# Changing a nanobody against a GIY-YIG domain-containing protein

The target is a GIY-YIG domain-containing protein.

Target sequence: MPTKRPGRYWAYLLQCADGTYYAGSTNDVAGRIRLHNAGRGAKYVRGRAPASLVYMKRYHSCSTAMAAEWRLKRLTRREKMRLALAYKRVKHGAPLHY

Starting nanobody, numbered sequentially rather than by an antibody scheme: QVQLQESGGGLVQPGGSLRLSCAASGRISRIDLMSWFRQAPGKEREFVAVALKILGDTFYADSVQGRFTVSRDDAKNTVYLQMNSLKPEDTAVYYCAISLGDSDSLDYDYWGQGTQVTVSA

The predicted pose of the binder on its target:
């Protein structure tokens, strides 16, 4: 049954099983992660499952989420790791909105 | 060896605005997270907002999204919280907290003493 999604989009970062990072954008983070881990998502993640969510941020439009994804992809591996650690500290202090 | 001092709290009417400041002093080379928390009487302390060093990212609790703006001035080691459209449910003691990011600990490294914000008619 098709469901029209409201204008909520996300840029996100996964840490793959080999410790590498994958950046993406989506309107359904939980569903996208399930597809990645079932081998039905991005080629990069298929050989590196399971992958876990380590950062996400919400945007009101697809274009701003995609721009944020491009910013994430330009980060070095070390910068992605530091971002993931900072995000964990934020979650540890209190739940964030999804 | 690091001390945090919040300021800018007070009494305001609903719909009003306040700006909180929190200055960090002591031996500090880098601050990874600069955050605000609040605690109302009889309730658990809750996250309000955070300013990250990397990418200049900010995150907000749902209850304040769109009304509050967090910012930081790294030259002064100071974090600000601009609070607009204040509501009675925003009444709390507001605390700043920082993480230096020099370890893998999930805890914040230092906490301020708090500043009272009261929103009432």

All structures and shifts in binding described here are computed, and none has been checked by experiment.

## Phe59Tyr + Leu106Gln + Tyr108Ile

The starting nanobody is the first template, meaning the best design so far. Its CDR2 residue Phe59 rests against target Tyr55 and Tyr87, while Leu106 and Tyr108 in CDR3 just graze target Arg89.

The combination is expected to hurt and is dropped. No reliable bound structure emerges, so contacts cannot show which change is responsible.

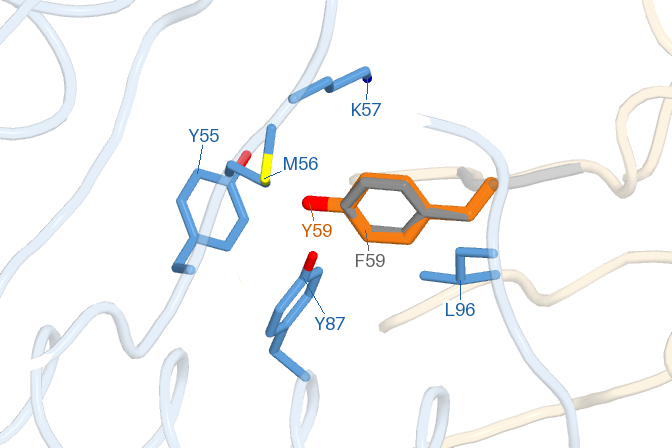
Phe59Tyr laid onto the earlier design's pose near target Tyr55 and Tyr87, with the old side chain gray, the new one orange and target residues blue. Dashes in these pictures mark polar contacts in a single prediction; only those that persist from model to model count as bonds in the text.

## Val50Tyr

Val50 in CDR2 only just reaches target Val90. Tyrosine here gives a predicted gain, and the variant becomes the template.

Tyr50 lies against target Ala86 and Val90, probably filling space over the helix that valine leaves open. Elsewhere, binder Asp57 picks up target Leu83, binder Leu106 meets target Ala86, and binder Thr58 forms a backbone hydrogen bond with target Lys57.

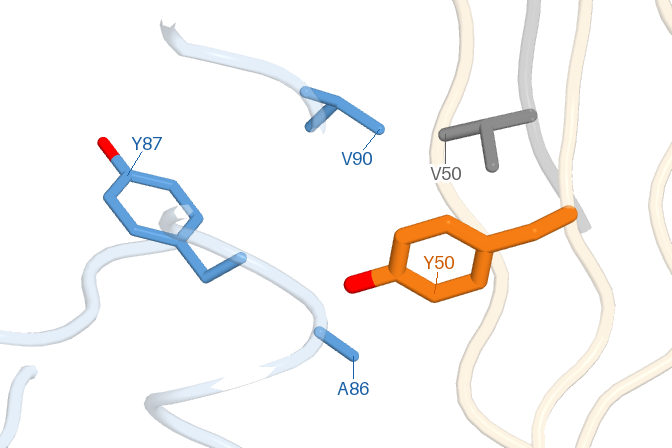
Val50Tyr beside target Ala86, Tyr87 and Val90.

## Asp102Arg + Ser105Thr + Leu106Ile

In CDR3, Asp102 has no consistent partner and Ser105 brushes target Arg82. Leu106 sits against target Arg82, Leu85 and Ala86, with a backbone hydrogen bond to Arg89.

This variant outperforms the template in silico, and all three changes carry forward. Arg102 grazes target Arg78, Thr105 makes a backbone hydrogen bond to target Arg82, and Ile106 covers target Leu85, Ala86 and Arg89 while keeping its backbone bond. The two beta-branched residues may steady the loop, but no single change can be credited.

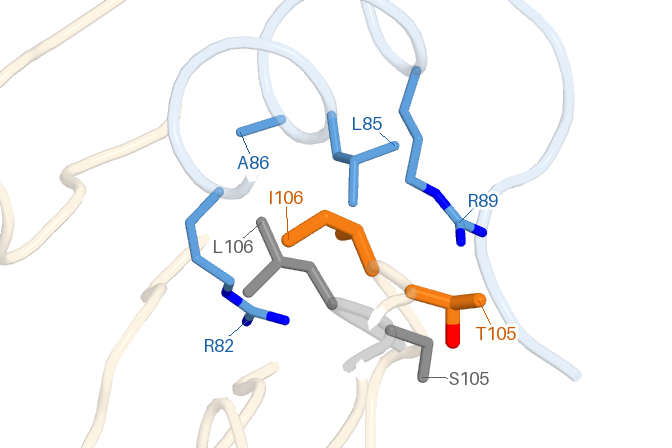
Leu106Ile and Ser105Thr with target Arg82, Leu85, Ala86 and Arg89.

## Asp32Tyr

Asp32 in CDR1 forms a salt bridge with target Arg82. Replacing it brings a large predicted loss, so aspartate stays.

The variant cannot be placed on the target with confidence. Losing the charge pair is the likely cause, though the bulky ring may also fit poorly.

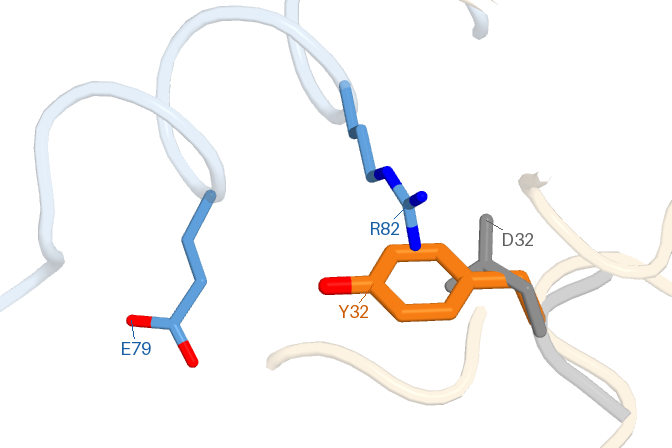
Asp32Tyr near target Glu79 and Arg82.

## Tyr50Lys + Phe59Lys + Asp104Glu

Binder Tyr50 covers target Ala86 and Val90, and Phe59 contacts target Tyr55, Lys57 and Tyr87. In CDR3, Asp104 pairs with target Arg78 and touches Met81.

Together these changes are expected to hurt badly, and the template stands. There is no trustworthy pose to inspect. Plausibly, trading two rings for lysines sacrifices packing and adds positive charge against an already basic surface.

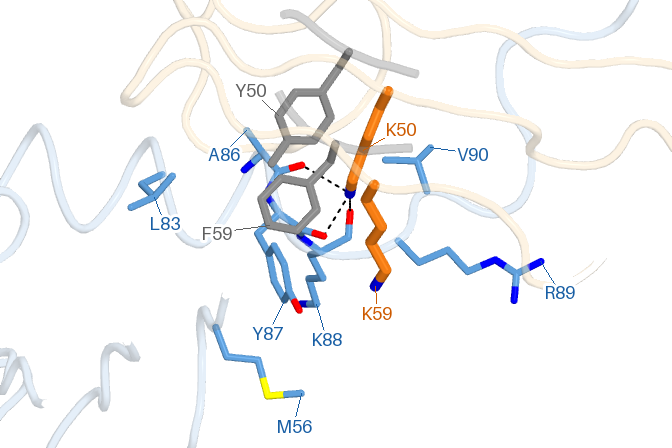
Tyr50Lys and Phe59Lys with target residues including Ala86, Tyr87 and Val90.

## Ile54Val

Ile54 in CDR2 leans on target Leu75, Glu79 and Arg82. Trimming it by one carbon is expected to help, and Val54 joins the template.

Valine keeps target Leu75 and Glu79 and meets Leu83 in place of Arg82. The smaller side chain may settle better between the leucines. The predicted gain comes even though binder Asp107 loses a salt bridge to target Arg89.

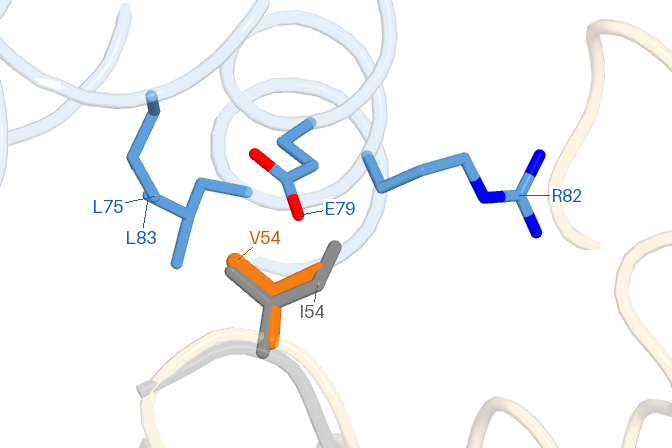
Ile54Val among target Leu75, Glu79, Arg82 and Leu83.

## Asp57Tyr + Ile106Val + Tyr108Ile

Asp57 in CDR2 has a hydrogen bond to target Tyr55, a salt bridge to Lys57, and close contact with Tyr55 and Leu83. Binder Ile106 spans target Leu85, Ala86 and Arg89, and binder Tyr108 also rests on that arginine.

The variant underperforms heavily in silico and is discarded. With no dependable pose the cause is uncertain, although removing the polar contacts of Asp57 and shrinking two packing residues could both contribute.

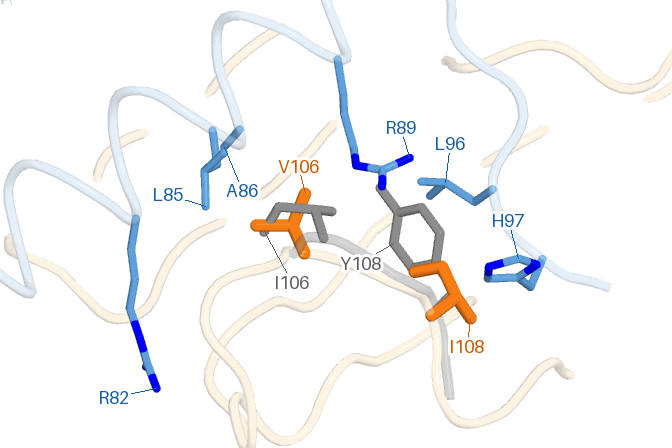
Ile106Val and Tyr108Ile near target Leu85, Ala86 and Arg89.

## Leu52Gln + Asp57Glu + Thr105Pro

Leu52 in CDR2 sits on target Leu83 and Ala86. Binder Asp57 links target Tyr55 and Lys57, while binder Thr105 lightly touches target Arg82 and Leu85.

The result is a large predicted loss, and nothing is kept. Gln52 hydrogen-bonds to the backbone of target Arg82 but leaves Ala86, Glu57 retains the aspartate's partners, and Pro105 skims target Leu85. Binder Tyr50 and Thr58 lose their hydrogen bonds, Phe59 trades target Tyr55 for Val90, and binder Gly101 gains a backbone bond to target Arg82. CDR2 may be seated less well, though the three changes cannot be separated.

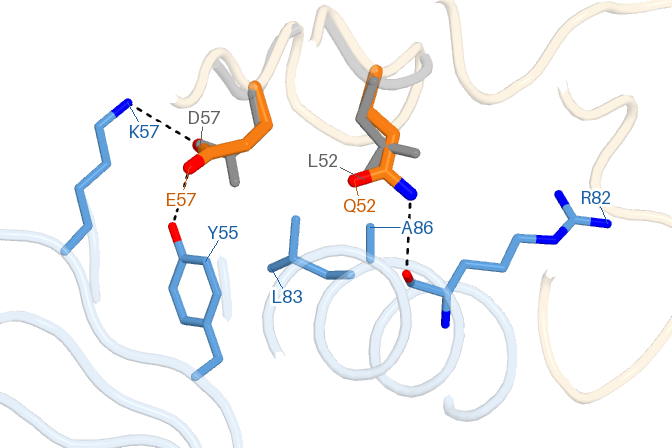
Asp57Glu and Leu52Gln with target Tyr55, Lys57, Arg82, Leu83 and Ala86.

## Ser103Thr

Ser103 in CDR3 makes a backbone hydrogen bond to target Arg82. The change is predicted to be neutral, so serine remains.

Thr103 makes the same bond, which presumably depends little on an extra side-chain methyl group.

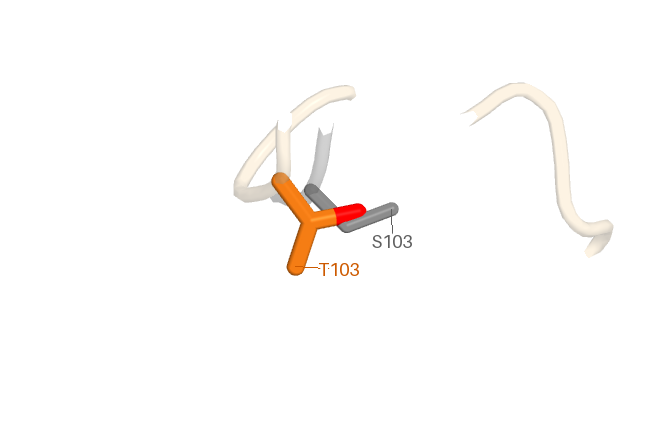
Ser103Thr, with no target residue near enough to draw.

## Phe59Tyr

In the current template, Phe59 touches target Tyr55, Lys57, Tyr87 and Lys91. Adding a hydroxyl, this time with no accompanying changes, leaves predicted binding about level, and phenylalanine stays.

Tyr59 contacts target Tyr87 and Val90, so either ring seems acceptable. This hints that the first variant's loss involves Leu106Gln or Tyr108Ile, although the template there is different.

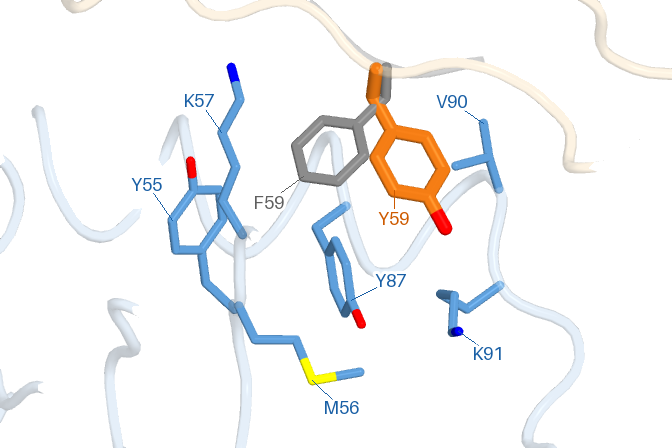
Phe59Tyr beside target Tyr55, Lys57, Tyr87, Val90 and Lys91.

## Asp104Glu

Binder Asp104 forms a salt bridge with target Arg78. Lengthening it makes little difference in silico, and the change is not adopted.

Glu104 gives up the bridge and merely grazes target Leu85, suggesting that this charge pair contributes little.

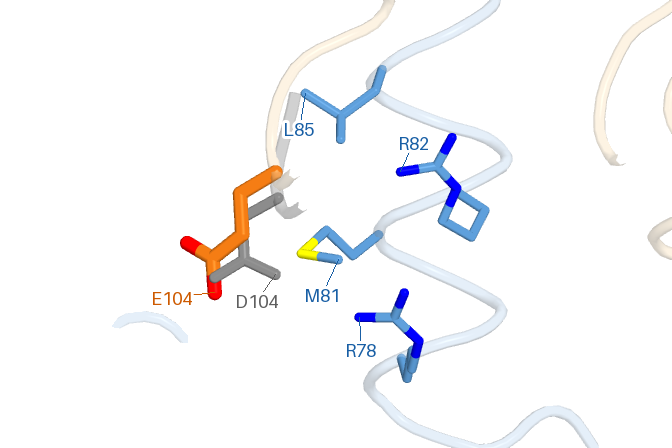
Asp104Glu with target Arg78, Met81, Arg82 and Leu85.

## Tyr50Val

Binder Tyr50 lies on target Ala86 and Val90 and hydrogen-bonds to the backbone of Tyr87. Going back to valine is expected to hurt, so tyrosine is retained.

Val50 scarcely reaches target Val90. Binder Phe59 picks up target Ala86 and Val90, but both it and Thr58 lose target Lys57, and binder Tyr108 comes off target Arg89. The reversal supports the idea that the tyrosine fills space and helps position its neighbors.

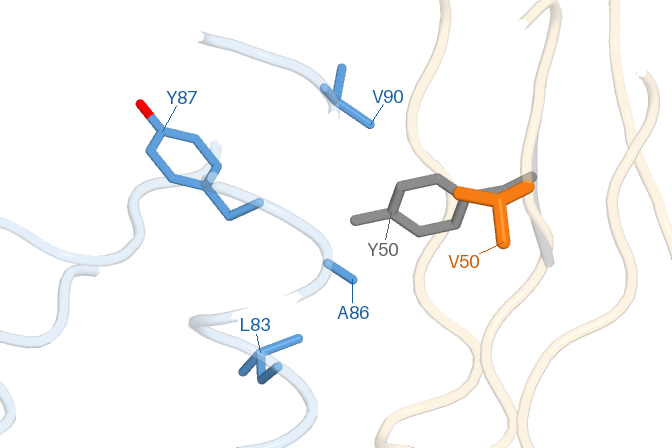
Tyr50Val near target Leu83, Ala86, Tyr87 and Val90.

## Val54Leu + Leu55Phe + Ile106Phe

Binder Val54 touches target Leu75, Glu79 and Leu83, and its CDR2 neighbor Leu55 also meets target Leu75. Binder Ile106 lies along target Leu85, Ala86 and Arg89.

Enlarging all three produces a large predicted loss, leaving the template unchanged. Leu54 loses target Leu75, and Phe106 keeps the existing partners. Phe55 spreads over target Arg71, Leu72, Leu75 and Leu83, with a backbone bond to Arg71. Binder Phe59 adds target Val90 and binder Asp107 regains its salt bridge, but Gly101 and Ser103 lose their backbone bonds to target Arg78 and Arg82. The added bulk may displace CDR3, at a cost the new contacts do not repay.

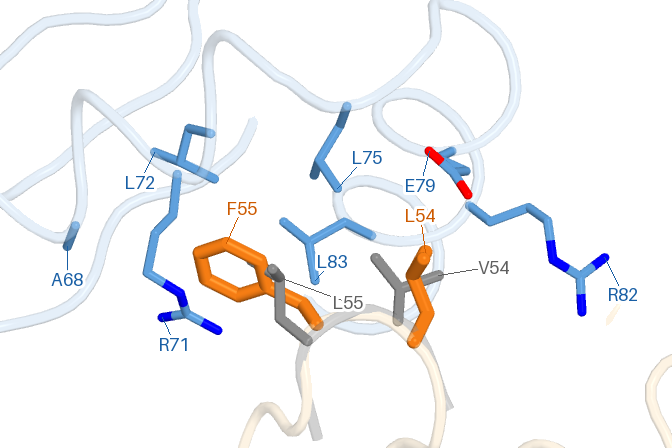
Leu55Phe and Val54Leu with target Arg71, Leu72, Leu75, Glu79 and Leu83.

## Phe59Lys

The ring of binder Phe59 sits among target Tyr55, Lys57, Tyr87 and Lys91. Lysine underperforms in silico and is set aside.

Lys59 hydrogen-bonds to target Tyr55 and touches Tyr87 and Val90, but its charge lands near target Lys57. Binder Tyr50, Thr58 and Ile106 all lose hydrogen bonds. Repulsion and the missing ring are likely reasons, consistent with tyrosine being tolerated here.

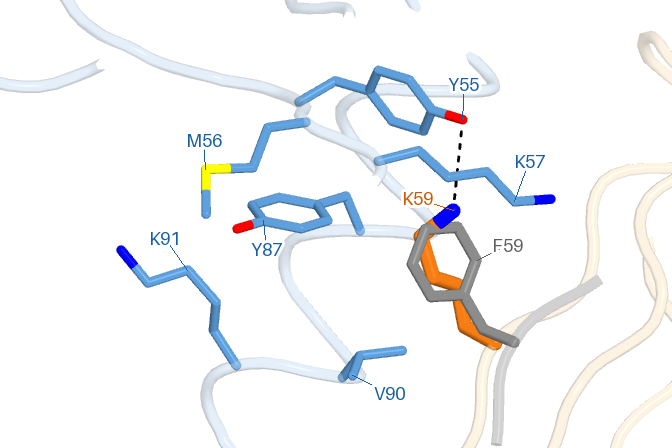
Phe59Lys near target Tyr55, Lys57, Tyr87 and Val90.

## Thr105Arg

Binder Thr105 makes only glancing contact with target Arg82 and Leu85. Predicted binding is essentially unchanged by arginine, and threonine stays.

Arg105 brushes the same residues, so its charge can probably point toward solvent.

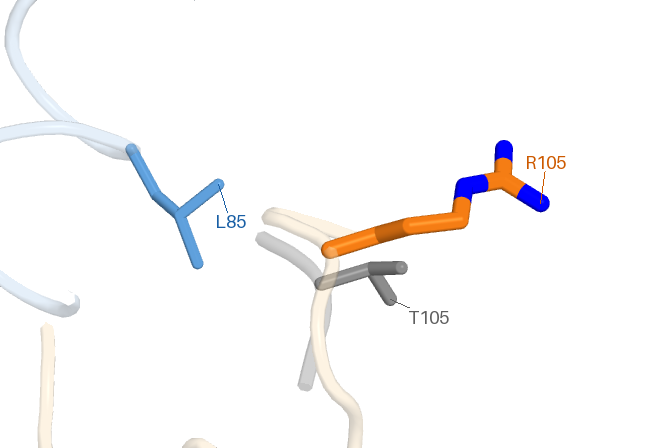
Thr105Arg beside target Leu85.

## Asp57Ile + Asp104His + Ile106Trp

Binder Asp57 engages target Tyr55, Lys57 and Leu83. In CDR3, Asp104 pairs with target Arg78, and Ile106 covers target Leu85, Ala86 and Arg89.

This set is expected to hurt severely and is rejected. No convincing pose is available to explain it. Removing two acids near basic residues could be costly, and tryptophan may be too large for its site.

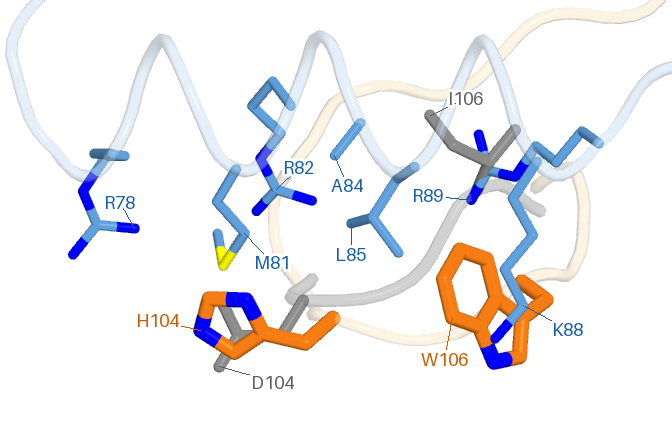
Ile106Trp and Asp104His with target residues including Arg78, Arg82, Leu85 and Arg89.

## The resulting design

The best design carries Val50Tyr + Ile54Val + Asp102Arg + Ser105Thr + Leu106Ile. It shows a large predicted gain over the start, with moderate confidence in the modelled interface.

Final sequence: QVQLQESGGGLVQPGGSLRLSCAASGRISRIDLMSWFRQAPGKEREFVAYALKVLGDTFYADSVQGRFTVSRDDAKNTVYLQMNSLKPEDTAVYYCAISLGRSDTIDYDYWGQGTQVTVSA

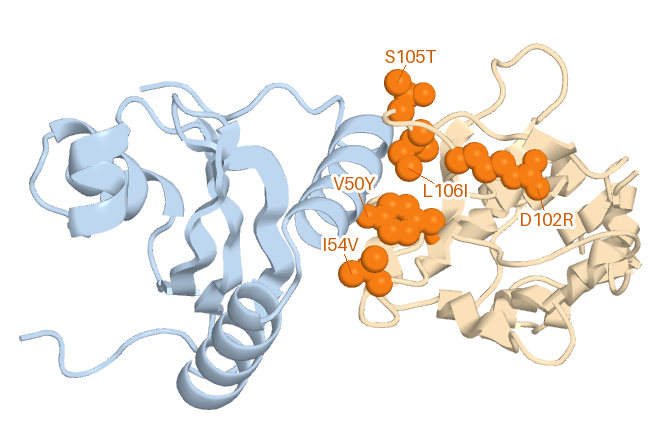
The whole final complex, with the target pale blue, the binder pale orange and side chains that differ from the start as orange spheres.

## What this target wants from a binder

The predictions favor close hydrophobic packing on target Leu75, Leu83, Ala86, Tyr87 and Val90, supplied mostly by CDR2. Single changes support tyrosine over valine at binder position 50, valine over isoleucine at 54, and an aromatic ring at 59. Binder Leu52, Leu55, Ile106 and Tyr108 extend the packing, but are only ever changed in combinations. Framework Phe47, on target Val90, is untested.

The favored design also sets acids against the target's basic residues: Asp32 against target Arg82 and, on less direct evidence, Asp57 against target Lys57. Backbone hydrogen bonds from binder Thr58, Gly101, Ser103 and Ile106 appear worth preserving, while positions 103, 104 and 105 tolerate the single changes tried.

The predictions argue against replacing Asp32 with a bulky neutral ring, putting positive charge at binder position 59, or enlarging 54, 55 and 106 together. Extra contacts seem to be of little use when they come at the expense of how the loops already sit.